# Mutational analysis of a minibinder against the portal protein

The target was the portal protein: MISSLYKFLNNNPLLVQLIGQNRVFPIFTTDTSKPSLVYNAKSLKAEVSTYEILFSINIIWTNFDTILQIEKILNQLLHFADSSIFCNLDNYIFNSLNAGGTSCIYNPQDKRYEYTINYKITYKEN

The starting design was a minibinder: GNLIVPVNDFNLALQQILTAAEKEAKEKGVPPSDKIKVSKKEVRKRARELAEQVAKKEGDETEERVNEKFNILAKSFMKKIKSLGNYELIDD

The predicted pose of the binder on its target:
């Protein structure tokens, strides 16, 4: 599921148009020339055939207005305000919602904001 | 899961609704500080089109099956649009 989410975000035309190609990274990145989306995942539940993960996206950039534009796109893609809709992605079906706990810090060493958005993703293999 | 939709089809339909609303707001000179008005009629139009596409892929385009999908999709698009914060649904 995590690799499918990575490819989905990394190939998304709205994100690519705003931040460029290949700007989605696992865990961390050293490339600071453009906005970066750094993700991590934490397992919340594993039931018989249904899994829950916390998919956290850390947006790293110098311009806060650009970060808010990125957040808007991410919510359009990953905030399913309705539990009755599931989407196909690769061999998975999933629902995703913004789980809250959005945070922002300023890193004075790098002179960049780090803006974290948390998505709760419920999925099963199809 | 009551309705399963390809993620790109769902996202494209939502983008079409929002792009249409944003274009109209720009043409009318709506200030950037104001919420963008989204027609419930346009939401229902796009939801029905997507419901028909999904029903066709499933091989059952009866009015009953299309209406079931339409009701779920229209509700989901309206909830989604409300959740985004920059939009206001209007009756037209």
């Amino acid at each position: 599921m995590i690799s499918s989410l990575y490819k989905f975000l990394n190939n998304n035309p709205l994100l690519v148009q705003l931040i460029g190609q290949n700007r989605v990274f696992p865990i961390f990145t050293t490339d600071t020339s453009k906005p970066s989306l750094v993700y991590n995942a934490k397992s919340l539940k594993a039931e018989v055939s249904t899994y829950e993960i916390l998919f956290s996206i850390n947006i790293i950039w110098t311009n806060f207005d650009t970060i808010l534009q990125i957040e808007k796109i991410l919510n359009q893609l990953l905030h399913f305000a309705d539990s009755s809709i599931f989407c196909n992605l690769d061999n998975y079906i999933f629902n995703s919602l913004n789980a809250g706990g959005t945070s922002c810090i300023y890193n004075p060493q790098d002179k960049r904001y780090e803006y974290t958005i948390n998505y709760k993703i419920t999925y099963k293999e199809n | 899961g009551n309705l399963i939709v390809p993620v790109n089809d769902f996202n494209l339909a939502l983008q079409q609704i929002l792009t249409a609303a944003e274009k109209e707001a720009k043409e009318k000179g709506v200030p950037p500080s104001d919420k963008i008005k989204v027609s419930k009629k346009e939401v229902r139009k796009r939801a029905r089109e997507l419901a028909e596409q999904v029903a066709k892929k499933e091989g059952d385009e009866t009015e009953e099956r299309v209406n079931e999908k339409f009701n779920i999709l229209a509700k989901s698009f309206m909830k989604k649009i409300k959740s985004l914060g920059n939009y206001e649904l209007i009756d037209d």

All structures and binding outcomes described here were predicted computationally rather than measured.

## 1. K57R

K57, in the binder's second helix, made no lasting contact with the target. Its mutation to arginine was predicted to be neutral. R57 also stayed clear of the interface, so exchanging one positive side chain for another probably mattered little. The starting sequence remained the working design.

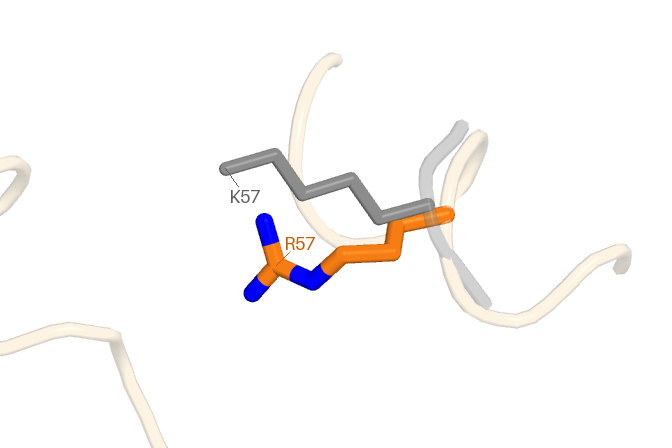
K57R, with no target residue near enough to draw; in close-ups the old side chain is gray, the new one orange and target residues blue. Each close-up shows one of several predicted models, with close polar atoms joined by dashes; only those that persist from model to model count as bonds in the text.

## 2. F10A

In the binder's first helix, F10 lay against target I85 and C87. The alanine variant ranked lower and was discarded. A10 only grazed C87, and binder N2 and L18 also lost contacts. A methyl group was probably too small to cover the nonpolar surface that the ring had buried.

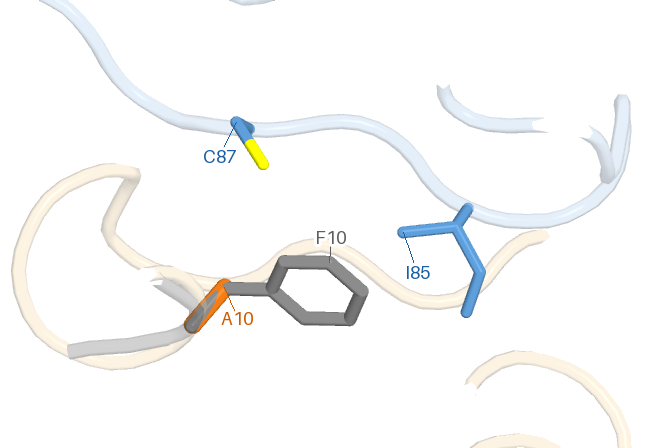
F10A beside target I85 and C87.

## 3. V5A and K80Y

V5, in the binder's first strand, formed backbone hydrogen bonds with target F86 and N88. Binder K80, in the third helix, rested against target Q76 and H79 and hydrogen-bonded to their backbone. Together, V5A and K80Y were predicted to be severely damaging and were dropped. The binder could no longer be placed reliably on the target. Alanine favors strands less than valine does, and tyrosine lacks lysine's flexible, charged tip, so either mutation could have been responsible.

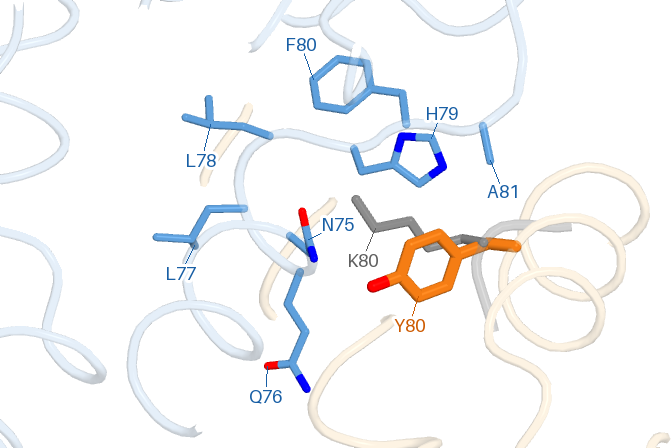
K80Y with target residues N75 through A81.

## 4. L18V and K75A

This variant shortened two binder side chains: L18, which met target Q76 from the first helix, and K75, which brushed target D82 from the third. Its rank was essentially unchanged, and neither mutation was kept. V18 and A75 touched those respective partners only lightly, while binder K80 gained contact with target F80. Neither original side chain appeared essential.

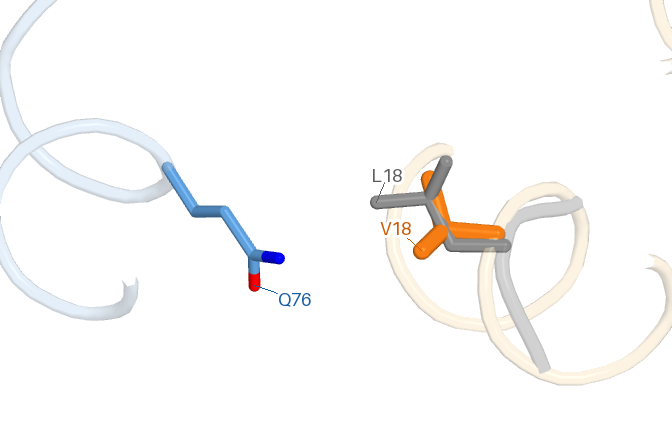
L18V next to target Q76.

## 5. L73F

L73, in the binder's third helix, only just reached target I85. Phenylalanine was predicted to be tolerated there but brought no advantage, so leucine stayed. F73 did settle against I85, while binder N2 lost contact with target S84. Extra packing at this position evidently did not ensure a better prediction.

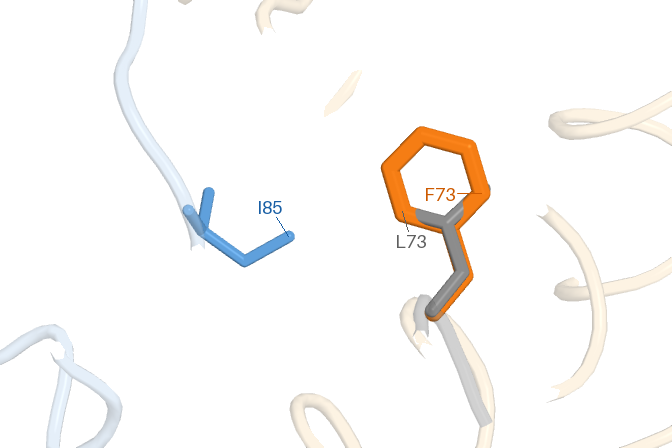
L73F alongside target I85.

## 6. F10Y

The mutation F10Y added a hydroxyl to the binder ring that covered target I85 and C87. This variant was predicted to bind better and became the working design. Y10 kept I85 and met target F80 in place of C87, while binder N2 and V7 lost contacts with target S84 and N88, respectively. Tyrosine preserved the bulk that alanine had removed, and reaching the aromatic F80 may have helped. No hydrogen bond from the hydroxyl to the target was evident.

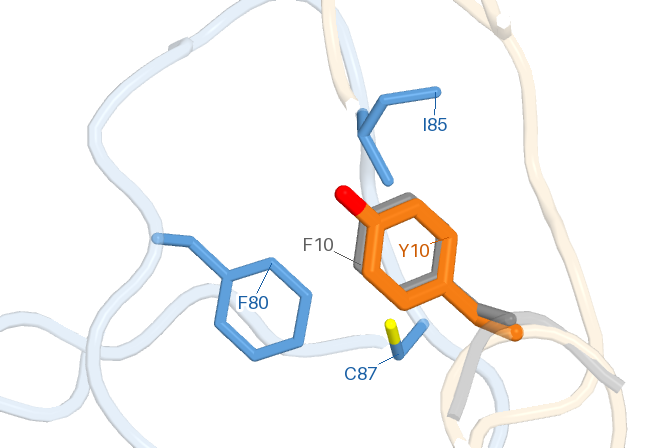
F10Y among target F80, I85 and C87.

## 7. K75A

Binder K75, still in marginal contact with target D82, was next mutated to alanine on its own. The variant ranked level with the working design and was not adopted. A75 remained just within reach of D82. Although lysine and aspartate carry opposite charges, this pair seemed too loosely associated to contribute much.

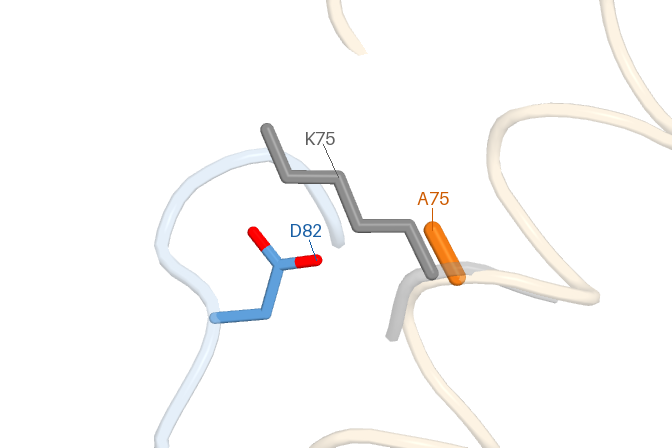
K75A near target D82.

## 8. L18R and E22L

Both mutations lay in the binder's first helix. L18 rested on target Q76, whereas E22, which had formed a salt bridge with target K72 in the starting design, now had no persistent partner. Predicted binding worsened, and the pair was rejected. R18 merely skimmed target L14 and Q76, L22 found no partner, and binder Y10 shifted from target F80 to C87. Since valine at position 18 had been tolerated with similarly slight contact, added positive charge or lost negative charge near target K72 seemed a likelier cause, though the mutations were not separated.

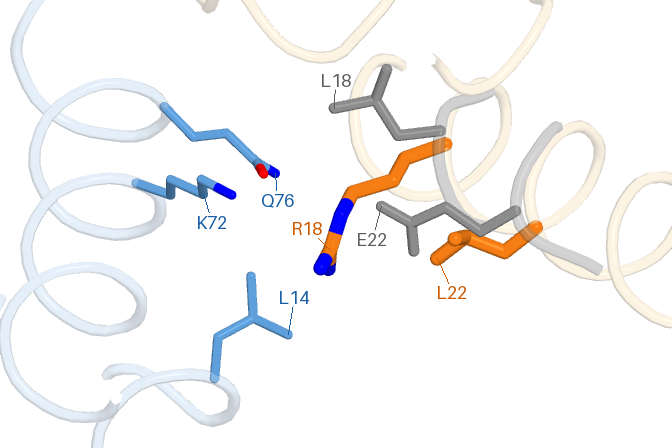
L18R and E22L with target L14, K72 and Q76.

## 9. L73A

Alanine replaced binder L73, removing the third-helix side chain that grazed target I85. The predicted effect was negligible, and the working design stood. A73 had no regular contact with the target, and neighboring binder I72 moved from target I85 to S84. With both larger and smaller residues tolerated, position 73 appeared peripheral.

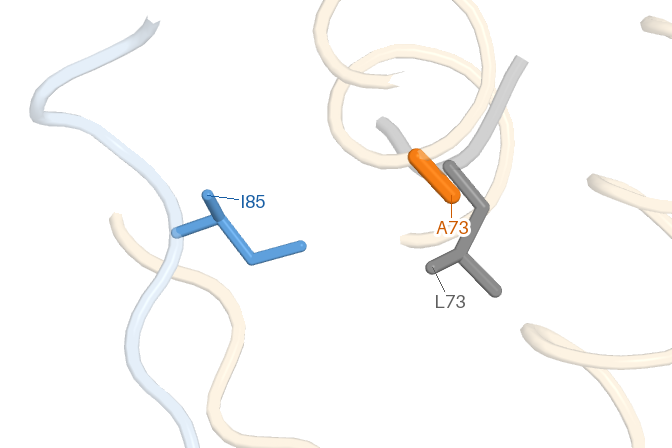
L73A in relation to target I85.

## 10. V7F

V7, in the binder's first helix, sat among target F8, C87, L89 and F94 and made a backbone hydrogen bond with target N88. Mutation to phenylalanine was predicted to be advantageous and joined F10Y in the working design. F7 preserved all these interactions and also reached target F80, although binder Y10 lost its contacts with F80 and I85. The larger ring probably filled this hydrophobic, partly aromatic pocket more completely than valine had.

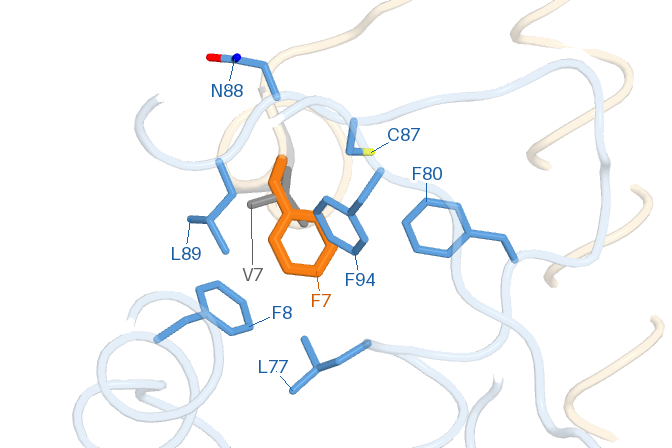
V7F surrounded by target F8, L77, F80, C87, N88, L89 and F94.

## 11. N2E and V5N

Binder N2, in the loop before the first strand, now leaned on target F86, while binder V5 paired through its backbone with F86 and N88. The variant carrying N2E and V5N ranked far lower and was set aside. Its predicted position on the target was too uncertain for contacts to be assigned. Asparagine is a poor strand former and may have disrupted the pairing, but a contribution from the glutamate could not be excluded.

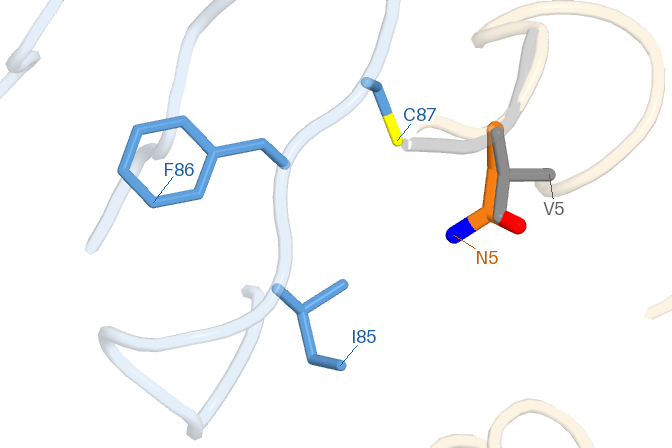
V5N with target I85, F86 and C87.

## 12. V5K and Q15Y

Here the binder's strand residue V5, bonded to the backbone of target F86 and N88, was mutated together with Q15, a first-helix residue that touched target L14 and hydrogen-bonded to target Q76. The variant was predicted to bind much worse and was abandoned. Again, no trustworthy arrangement of the complex emerged. Backbone bonds need no particular side chain, but valine's branched, nonpolar shape may have held the strand in place better than alanine, asparagine or lysine. This remained an inference, because each V5 mutation had come with another.

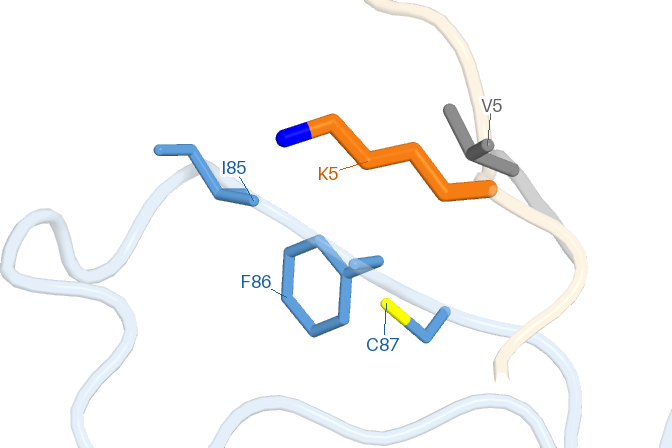
V5K against target I85, F86 and C87.

## 13. N2K and K80A

Binder N2 adjoined target F86. Binder K80 lay along target Q76 and H79 and hydrogen-bonded to the backbone of N75, Q76 and H79. Introducing N2K and K80A lowered the rank, so both original residues were retained. K2 still met F86, but A80 lost the hydrogen bonds and only brushed target A81. Lysine's amino group suits the backbone carbonyls exposed where a helix ends, as the target's does here. Its removal was the more plausible cause, although it was not tested alone.

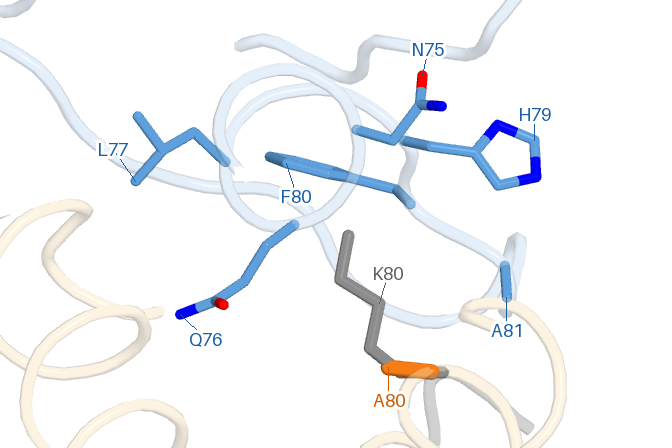
K80A with target N75, Q76, L77, H79, F80 and A81.

## 14. N2Y

The binder's loop residue N2, in contact with target F86, was mutated to tyrosine alone. The change was predicted to be tolerated, without benefit, and was not carried forward. Y2 touched target S84 as well as F86. A residue so close to the chain's end may be too mobile to profit from extra contact.

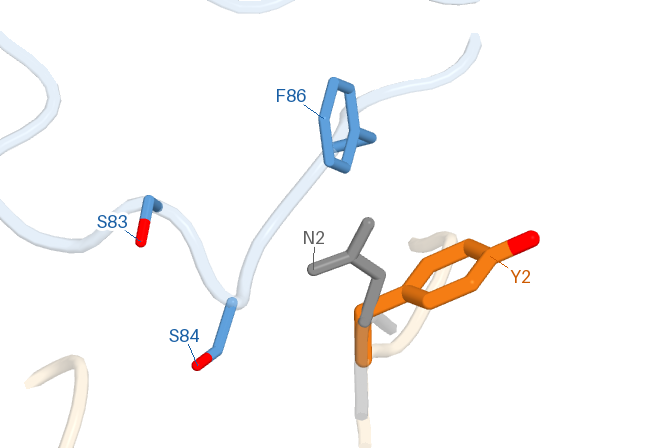
N2Y beside target S83, S84 and F86.

## 15. Q15S

Serine was substituted for binder Q15, which bridged target L14 and Q76 and hydrogen-bonded to the latter. The ranking hardly moved, and glutamine was kept. S15 lost the bond and retained only faint contact with both residues, while binder F7 gained target L77. The bond therefore appeared dispensable, perhaps because water could replace it.

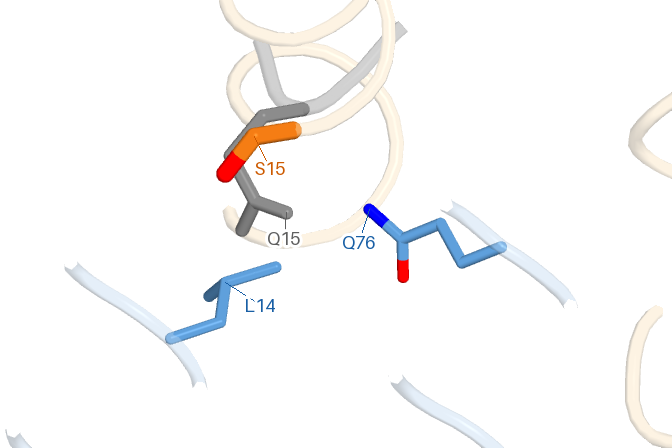
Q15S with target L14 and Q76.

## 16. I72G and L84M

These mutations lay in the binder's third helix, where I72 contacted target I85 and L84 contacted target N75 and Q76. The variant ranked higher, and both mutations entered the working design. G72 no longer engaged the target, and M84 kept only Q76. Binder Y10 regained I85, but binder L3 lost its backbone bond to target S84, and binder S76 lost contact with target D82. These contacts did not readily explain the gain. A smaller residue at 72 or a more flexible one at 84 may have let the helix settle differently, but neither could be credited alone.

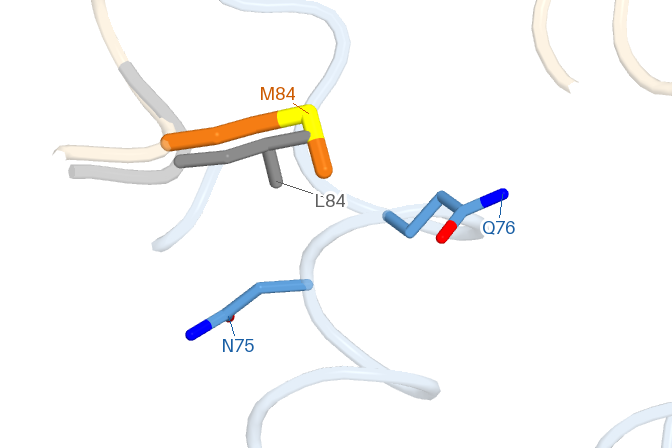
L84M next to target N75 and Q76.

## The final design and the target's preferences

The best design combined V7F, F10Y, I72G and L84M. It ranked far above the starting design, and its interface was predicted with confidence.

Its sequence was: GNLIVPFNDYNLALQQILTAAEKEAKEKGVPPSDKIKVSKKEVRKRARELAEQVAKKEGDETEERVNEKFNGLAKSFMKKIKSMGNYELIDD

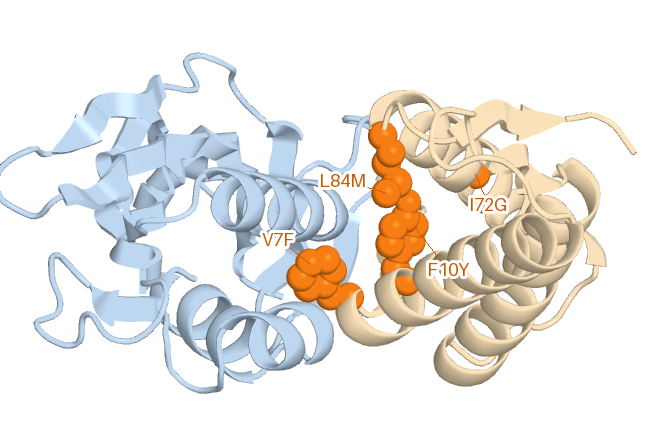
The whole final complex, with the target pale blue, the binder pale orange and side chains that differ from the start as orange spheres.

The predictions favored a binder strand paired with the target's, with the backbones of L3 and V5 bonded to target F86, V5 also bonded to target N88, and I4 against target I93. Beside this strand, they favored aromatic side chains: phenylalanine at binder position 7, in the pocket of target F8, F80, C87, L89 and F94, and tyrosine at position 10, over target I85 and C87.

On the third helix, they supported keeping binder K80, whose long, positive side chain reached the backbone of target N75, Q76 and H79. Binder K79 formed a salt bridge with target D82 in the final model, though it was never varied. G72 and M84 were favored only as a pair. Binder positions 2, 15, 57, 73 and 75 each accepted a single mutation with little predicted effect.

The predictions argued against shrinking position 10 to alanine and against combining L18R with E22L. Although these positions were only mutated alongside others, they also argued against replacing K80 and, most strongly, V5, since every variant lacking that valine lost its well-defined place on the target.